# Side-chain replacements in a nanobody against an Acb2/Tad1 hairpin domain

The starting design is a 124-residue nanobody set against the helices of its target, an Acb2/Tad1 hairpin domain-containing protein. Nothing here is measured in a laboratory: every structure and every outcome is a computed prediction.

Target sequence: MDNQHRQIKGYRELNQEEIDLMNEIKAKGEEMRDLIDRVRALAEQAPAEPDAREADHPMYWVRYADGSFRSGLMYLTRAVARPTSF

Starting nanobody, numbered sequentially: QVQLQESGGGLVQPGGSLRLSCAASGFTFSDYLMSWVRQAPGEGREWVSDIDGMGSTTFYADSVKGRFTIARDNVKNTLYLLMDSLKSDDTAVYYCARIEIGWDGFVSEEGIHWGQGTQVTVSS

Predicted starting complex, target first:
């Protein structure tokens, strides 16, 4: 019914279309990682500002984006590889 | 060191309510998706609910949807599970888990950090 652990056995055998989608999800994830890393490098160079609030720091948004993309990738793989109901 | 400590479990009658808490430390709480997972006696672990790092997206297992609410407080570094309309089938040890998701969308066993668990018993 519902997956408890994403890397744990129990997922069903995938057909070719599903395999192709899983591979594309992986490829897009790697592209997203690379883009985030480039933005992180830029954010790490930002000068410190007095009285800056946490949401004013570029690294705050980079961390939020990182988590959001990873969550999105997990949900896509769940949508493709969810266990079948019998 | 990553630490997750659940609390708020106990004995409750059918139809009752409980609020579970999970105190997190040793990592940046808001960076991680968090999960509740439960394990009934003699059974495998059953996923209950997920909440993303900023708390904007939640998911629930069908067995608890409409009765359980997951929430997080990123200022207090605390994850919550509000359980309403409890049934005997909800009896289990409830675990808080920090989930690290790979850039391929998979979660490995090594990417899951588990708490110690808190017992919930629903009995008349």
């Amino acid at each position: 019914m519902d997956n408890q652990h994403r890397q744990i056995k129990g997922y069903r055998e995938l057909n070719q279309e599903e395999i192709d989608l899983m591979n594309e999800i992986k490829a897009k994830g790697e592209e997203m990682r690379d883009l985030i890393d480039r933005v992180r490098a830029l954010a790490e160079q930002a000068p410190a500002e007095p009285d800056a609030r946490e949401a004013d720091h570029p690294m705050y948004w980079v961390r939020y984006a990182d988590g959001s993309f990873r969550s999105g990738l997990m949900y896509l793989t769940r949508a493709v590889a969810r266990p079948t109901s019998f | 060191q990553v630490q997750l400590q659940e609390s708020g479990g106990g004995l409750v009658q059918p139809g009752g309510s409980l609020r579970l808490s999970c105190a997190a430390s040793g990592f940046t709480f808001s960076d991680y998706l968090m999960s509740w997972v439960r394990q009934a006696p003699g059974e495998g672990r059953e996923w209950v609910s997920d909440i993303d790092g900023m708390g904007s997206t939640t998911f629930y297992a069908d067995s608890v949807k409409g009765r359980f609410t997951i929430a997080r407080d990123n200022v207090k570094n605390t994850l919550y599970l509000l359980m309403d309309s409890l049934k005997s089938d909800d009896t289990a040890v409830y675990y808080c888990a920090r989930i690290e998701i790979g850039w391929d969308g998979f979660v490995s066993e090594e990417g899951i950090h588990w708490g110690q668990g808190t017992q919930v018993t629903v009995s008349s």

The binder's CDR3 loop supplies much of the interface. Its Trp103 lies among helical target residues that include Met32, Ile36, Phe69 and Leu73, while Ile101 and Gly105 form backbone hydrogen bonds to target Arg70 and Thr77, respectively. In CDR1, Asp31 pairs with target Arg63, and Leu33 rests on target Met74 and Tyr75. In CDR2, Asp50 pairs with target Arg78, Met54 meets target Tyr64, and Phe59 meets target Tyr75.

## Leu33 to Trp

Leu33 to Trp in the binder's CDR1 raises predicted binding over the starting design. The indole keeps leucine's contacts with target Met74 and Tyr75, and also touches and hydrogen-bonds to Ser71. The pose shifts, and binder Asp50 loses its salt bridge to target Arg78. A broad aromatic face probably covers this helix better. The mutant becomes the current lead.

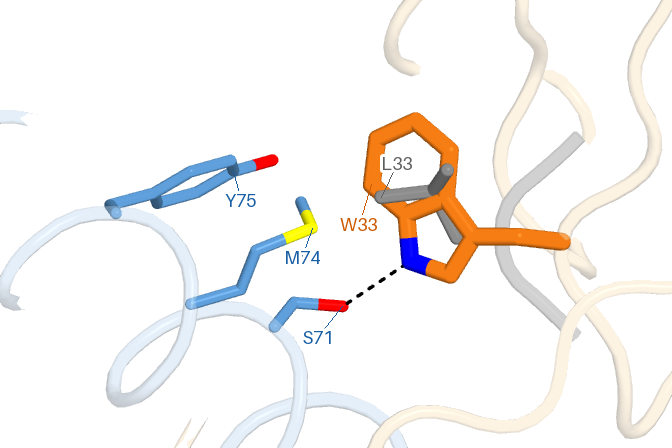
Leu33 to Trp, with the old side chain gray, the new one orange, and target Ser71, Met74 and Tyr75 blue. In every panel, a dashed line is a polar contact in that particular model; the description keeps to bonds found in a majority of the models.

## Gly105 to Lys

Against the target, the CDR3 mutant Gly105 to Lys is predicted to perform far worse than the current lead. Glycine's backbone bonds to target Thr77, whereas the mutant cannot be placed reliably. So close an approach may leave little room for a side chain.

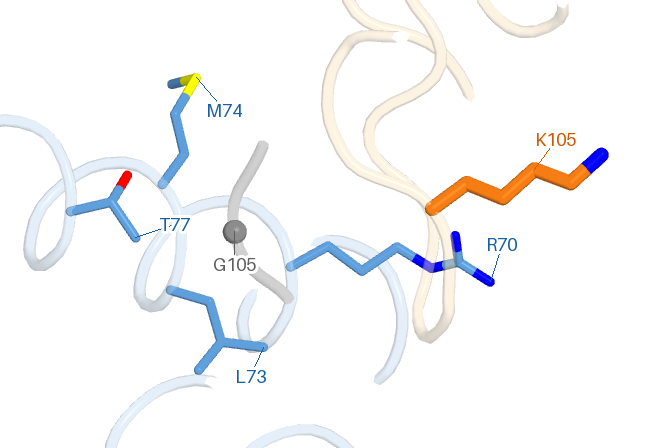
Gly105 to Lys, laid onto the earlier design's pose, with target Arg70, Leu73, Met74 and Thr77.

## Ile101 to Pro

In predicted binding, Ile101 to Pro in CDR3 is a large step backward from the current lead. Proline retains the backbone bond to target Arg70 and the packing against Arg70 and Met74. The pose shifts, bringing binder Val37 against target Phe86 and restoring the salt bridge to target Arg78. These contacts do not explain the loss.

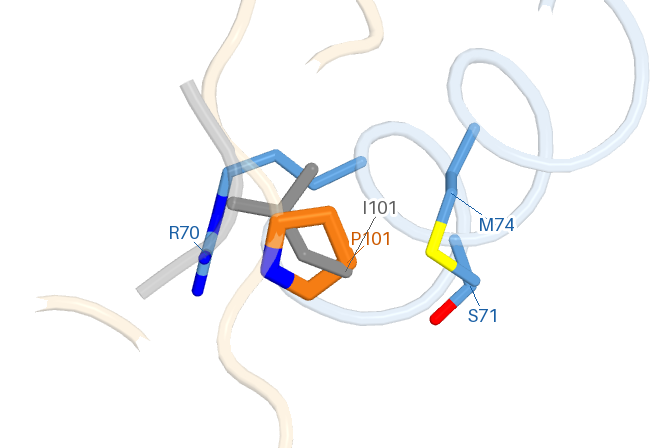
Ile101 to Pro, with target Arg70, Ser71 and Met74.

## Trp33 to Tyr

Trp33 to Tyr on the binder leaves computed binding about level with the current lead. Tyrosine keeps the contact with target Met74 but gives up Ser71 and Tyr75, suggesting that an aromatic ring on Met74 matters more than the hydrogen bond. Trp33 stays.

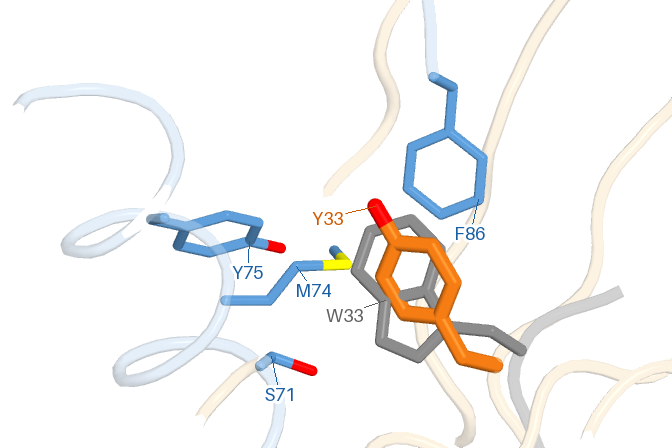
Trp33 to Tyr, with target Ser71, Met74, Tyr75 and Phe86.

## Ile101 to Val

The Ile101 to Val mutant is expected to bind far more weakly than the current lead. Valine is only a methylene smaller and preserves the contacts with target Arg70 and Met74, backbone bond included. A very exact fit may be needed, though the contacts reveal no cause.

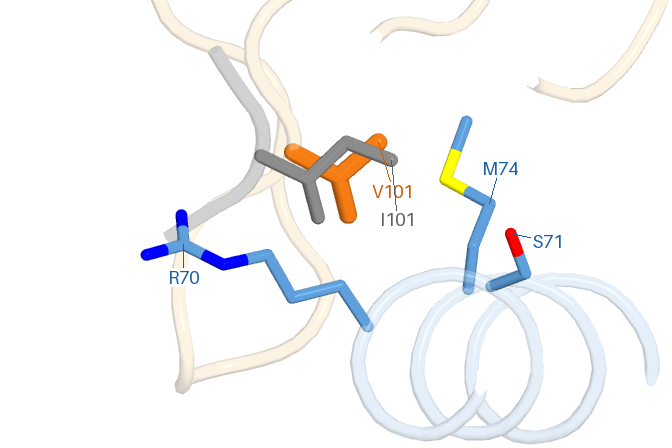
Ile101 to Val, with target Arg70, Ser71 and Met74.

## Asp31 to Glu

For modelled binding, Asp31 to Glu in CDR1 is a step back from the current lead. The salt bridge to target Arg63 survives, and the longer side chain also lies against that arginine. Ordering a more flexible acid may cost more than the added contact returns.

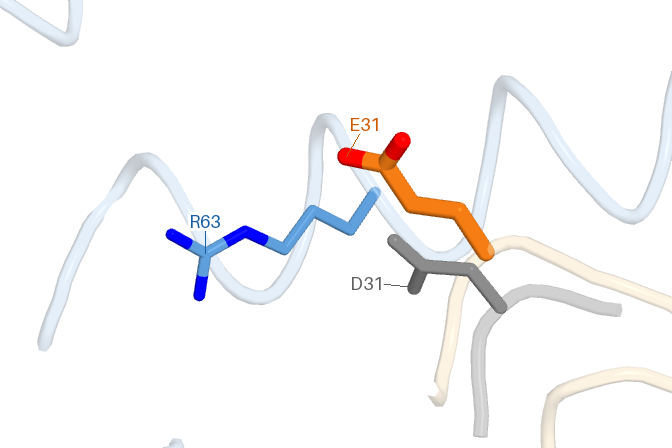
Asp31 to Glu, with target Arg63.

## Ile101 to Tyr

Ile101 to Tyr sends predicted binding far below the current lead. Where isoleucine fits against target Arg70 and Met74, tyrosine yields no dependable arrangement of the complex. Its ring may be a poor match for the space.

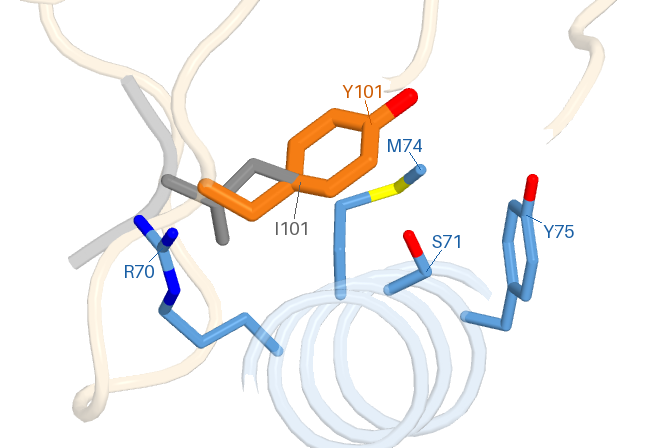
Ile101 to Tyr, with target Arg70, Ser71, Met74 and Tyr75.

## Trp33 to Asn

The Trp33 to Asn mutant is computed to perform worse than the current lead. Asparagine still hydrogen-bonds to target Ser71 but loses the packing against Ser71, Met74 and Tyr75. Together with the tolerated tyrosine, this points to aromatic surface as the useful feature.

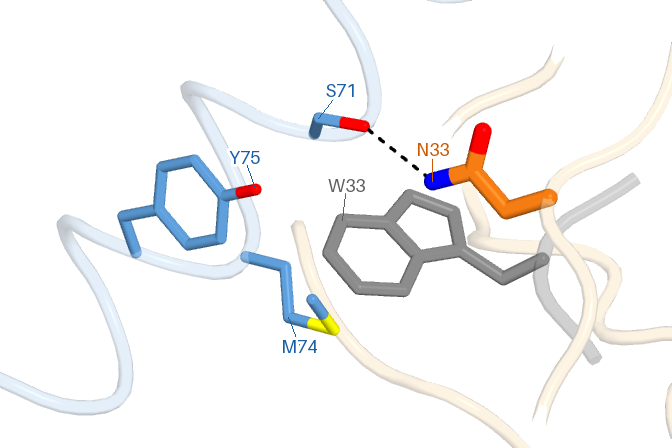
Trp33 to Asn, with target Ser71, Met74 and Tyr75.

## Ile101 to Gln

In expected binding, Ile101 to Gln is a major setback from the current lead. Glutamine keeps the contacts with target Arg70 and Met74 and adds a hydrogen bond to Ser71. However, the pose moves, binder Trp33 loses its own bond to that serine, and binder Glu100 loses a salt bridge to target Arg70. The new polar group may unsettle its neighbours.

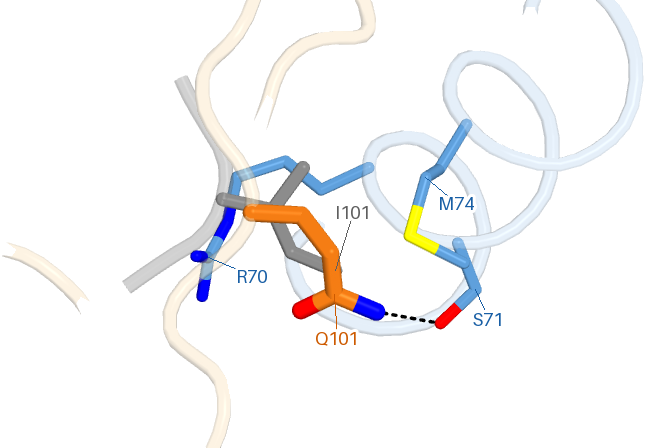
Ile101 to Gln, with target Arg70, Ser71 and Met74.

## Trp103 to Ser

Trp103 to Ser in CDR3 lowers modelled binding sharply relative to the current lead. Tryptophan spans target Gly29, Met32 and Arg33 on one helix and Asp66, Phe69, Arg70 and Leu73 on another. With the much smaller serine, the binder's placement becomes uncertain, consistent with the loss of an anchor.

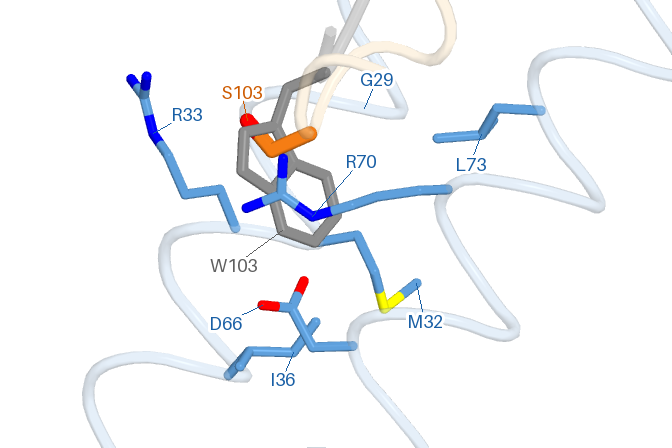
Trp103 to Ser, with target Gly29, Met32, Arg33, Ile36, Asp66, Arg70 and Leu73.

## Asp50 to Ser

Against the target, the CDR2 mutant Asp50 to Ser is predicted to perform better than the current lead. Both side chains touch the target's terminal Phe86, but now binder Trp33 and Ile99 also reach that residue, and framework Trp47 meets target Ser85. Removing a charge that no longer pairs with target Arg78 plausibly lets the target's tail settle among nonpolar groups. Ser50 joins Trp33 in the current lead.

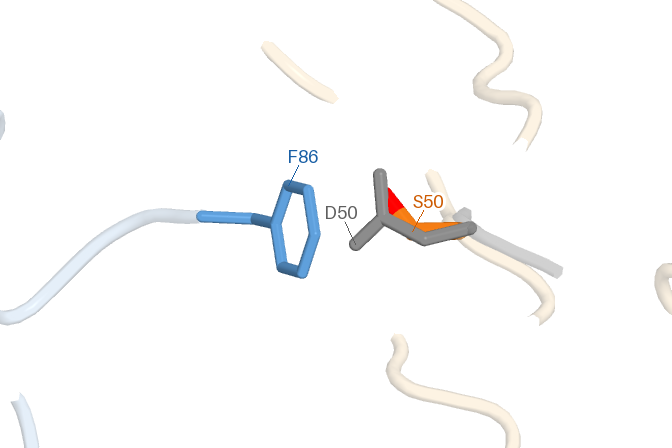
Asp50 to Ser, with target Phe86.

## Ile101 to Tyr, revisited

In computed binding, Ile101 to Tyr is a long step down from the new lead. This time a pose is available: the backbone bond to target Arg70 and the contact with Met74 persist, but packing against Arg70 disappears. Binder Ile99 leaves target Phe86, and binder Gly105 loses its bond to target Thr77, suggesting that the ring displaces the surrounding loop.

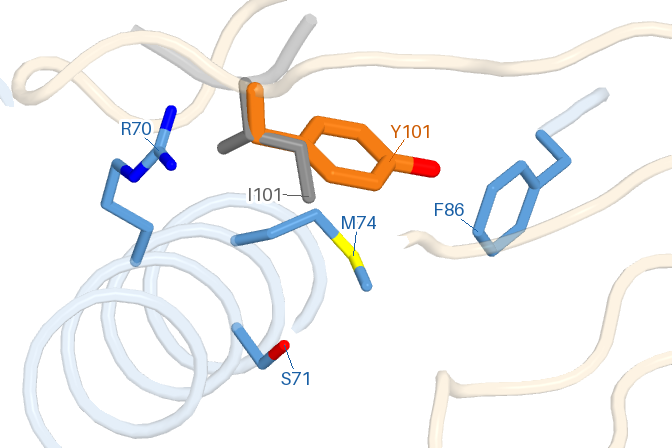
Ile101 to Tyr, with target Arg70, Ser71, Met74 and Phe86.

## Gly105 to Gln

Gly105 to Gln puts expected binding far below the current lead. Glutamine hydrogen-bonds to the backbone of target Met22 and touches Ile25, Lys26, Leu73 and Thr77. Yet the backbone bond to Thr77 is gone, as is binder Ile99's contact with target Phe86. The added contacts apparently cannot replace glycine's close fit.

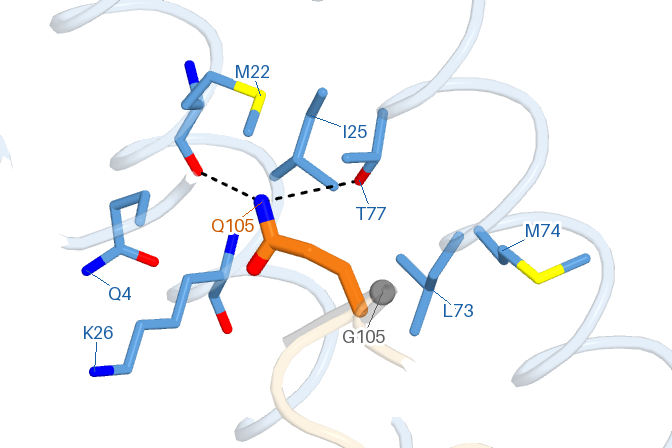
Gly105 to Gln, with target residues including Met22, Ile25, Lys26, Leu73 and Thr77.

## Thr28 to Asp

The CDR1 mutant Thr28 to Asp is predicted to perform on par with the current lead. Threonine only grazes target Arg63, whereas aspartate lies against it and forms a salt bridge. Binder Asp31 already pairs with that arginine, so another acid may add little. Thr28 stays.

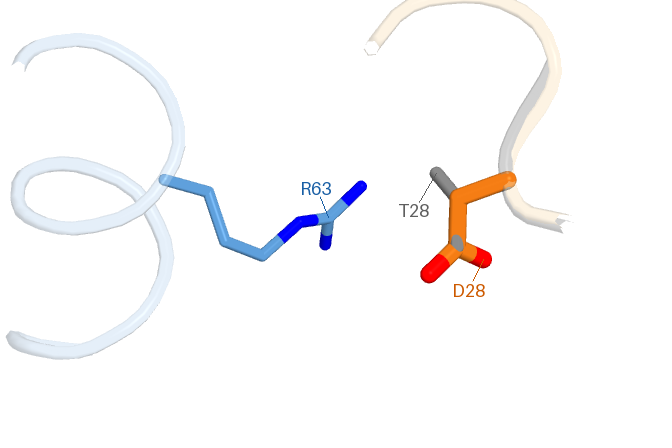
Thr28 to Asp, with target Arg63.

## Met54 to Phe

In modelled binding, Met54 to Phe in CDR2 is neither a clear gain nor a clear loss against the current lead. Either side chain rests on target Tyr64, although the mutant loses the contact between binder Trp103 and target Ile36. The site seems to accept either hydrophobic shape, and Met54 is retained.

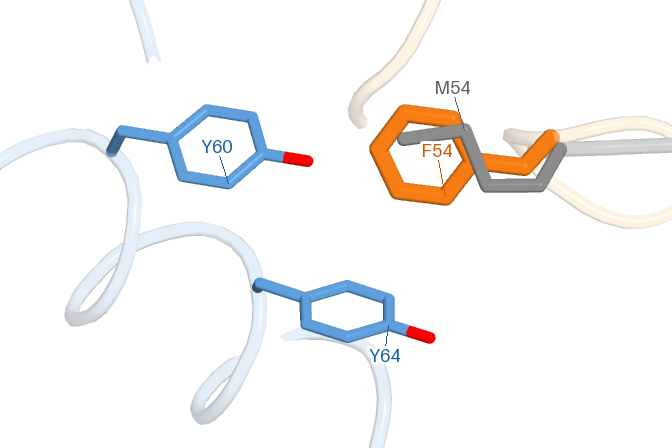
Met54 to Phe, with target Tyr60 and Tyr64.

## Gly105 to Tyr

Gly105 to Tyr cuts predicted binding steeply from that of the current lead. The glycine backbone bonds to target Thr77, but the mutant has no trustworthy pose from which to read contacts. Crowding by the ring is a plausible cause.

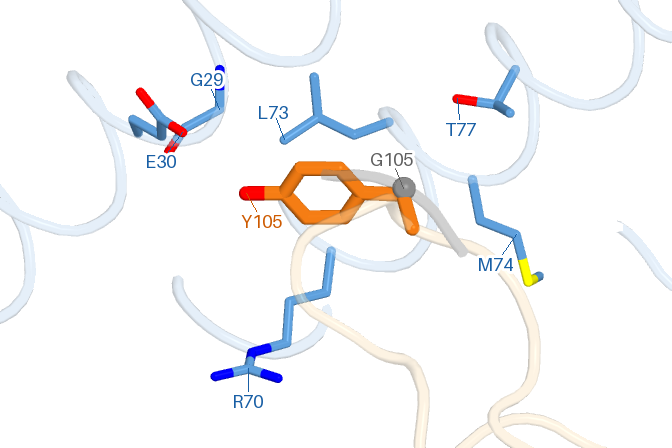
Gly105 to Tyr, with target Gly29, Glu30, Arg70, Leu73, Met74 and Thr77.

## Gly105 to Ile

The Gly105 to Ile mutant is computed to fare far worse than the current lead. The defined approach to target Thr77 again gives way to an uncertain placement. Charged, polar, aromatic and aliphatic replacements all do poorly, implying a need for glycine's small size or backbone freedom.

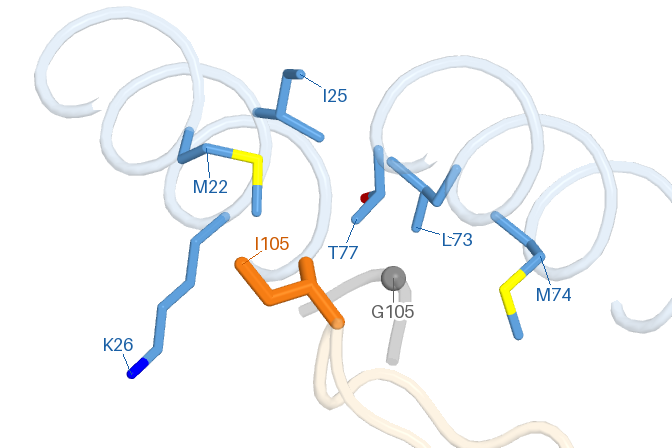
Gly105 to Ile, with target Met22, Ile25, Lys26, Leu73, Met74 and Thr77.

## Trp33 to Leu

In predicted binding, the reversion Trp33 to Leu is a step backward from the current lead. Tryptophan bonds to target Ser71 and covers Met74, Tyr75 and Phe86, while leucine merely brushes Met74. Binder Trp47 and Ile99 lose their respective contacts with target Ser85 and Phe86. Target Arg6 gains a salt bridge from binder Asp104 and packing from binder Phe106, but these apparently do not compensate.

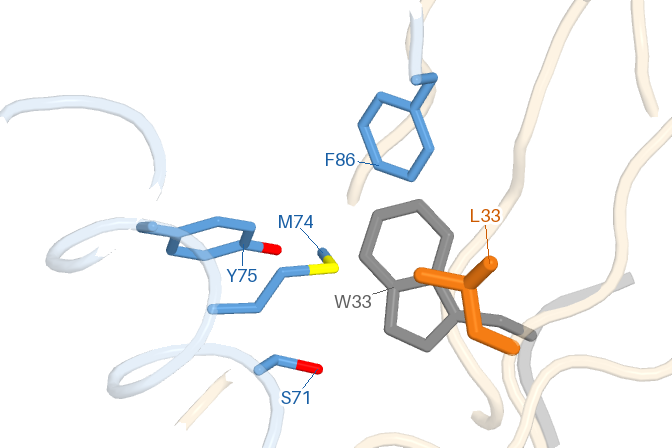
Trp33 to Leu, with target Ser71, Met74, Tyr75 and Phe86.

## Ile101 to Pro, revisited

Ile101 to Pro, now alongside Ser50, again drops expected binding far below the current lead. The contacts with target Arg70 and Met74 remain, and binder Trp33 gains packing against target Ser71. Proline may constrain the loop unfavorably, but the contacts leave the result unexplained.

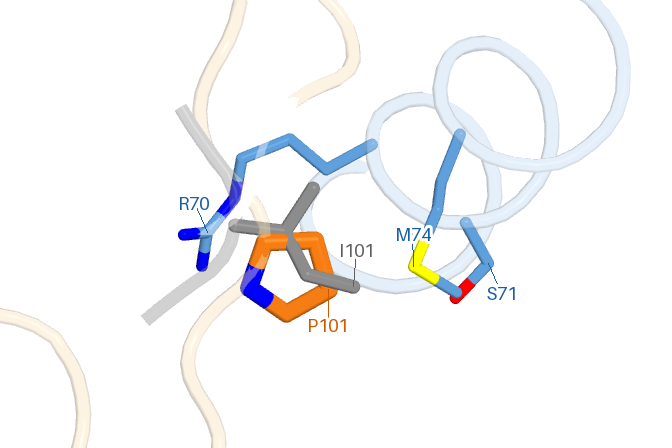
Ile101 to Pro, with target Arg70, Ser71 and Met74.

## The resulting design and the target's preferences

The best design carries Leu33 to Trp and Asp50 to Ser. It is predicted to bind far better than the start, with a confidently modelled interface.

Final nanobody: QVQLQESGGGLVQPGGSLRLSCAASGFTFSDYWMSWVRQAPGEGREWVSSIDGMGSTTFYADSVKGRFTIARDNVKNTLYLLMDSLKSDDTAVYYCARIEIGWDGFVSEEGIHWGQGTQVTVSS

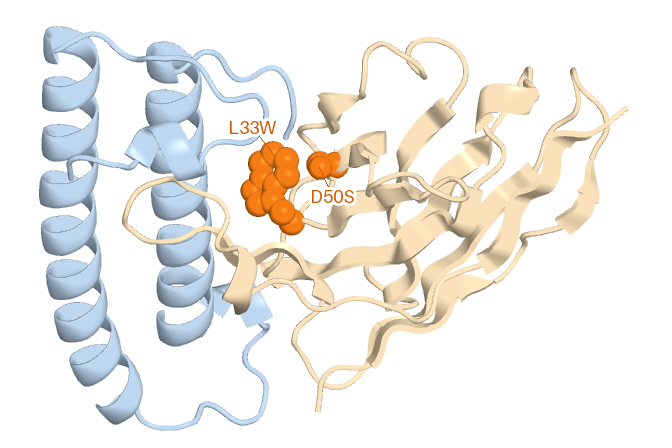
The whole final complex, with the target pale blue, the binder pale orange, and the changed side chains, Trp33 and Ser50, as orange spheres.

The predictions favor a closely fitted CDR3: Trp103 between the target's helices, Ile101 against target Arg70 and Met74, and Gly105 with its backbone bonded to target Thr77. Every replacement tried at these positions is strongly disfavored, even valine for isoleucine.

Around that core, they favor an aromatic residue at binder position 33 over target Met74, and a small, neutral serine at position 50 beside target Phe86. Position 31 does better with Asp than Glu opposite target Arg63, while position 54 accepts Met or Phe against target Tyr64. They argue against Leu or Asn at position 33, against an unpaired acid at position 50, and against trading the fit of CDR3 for extra side-chain contacts.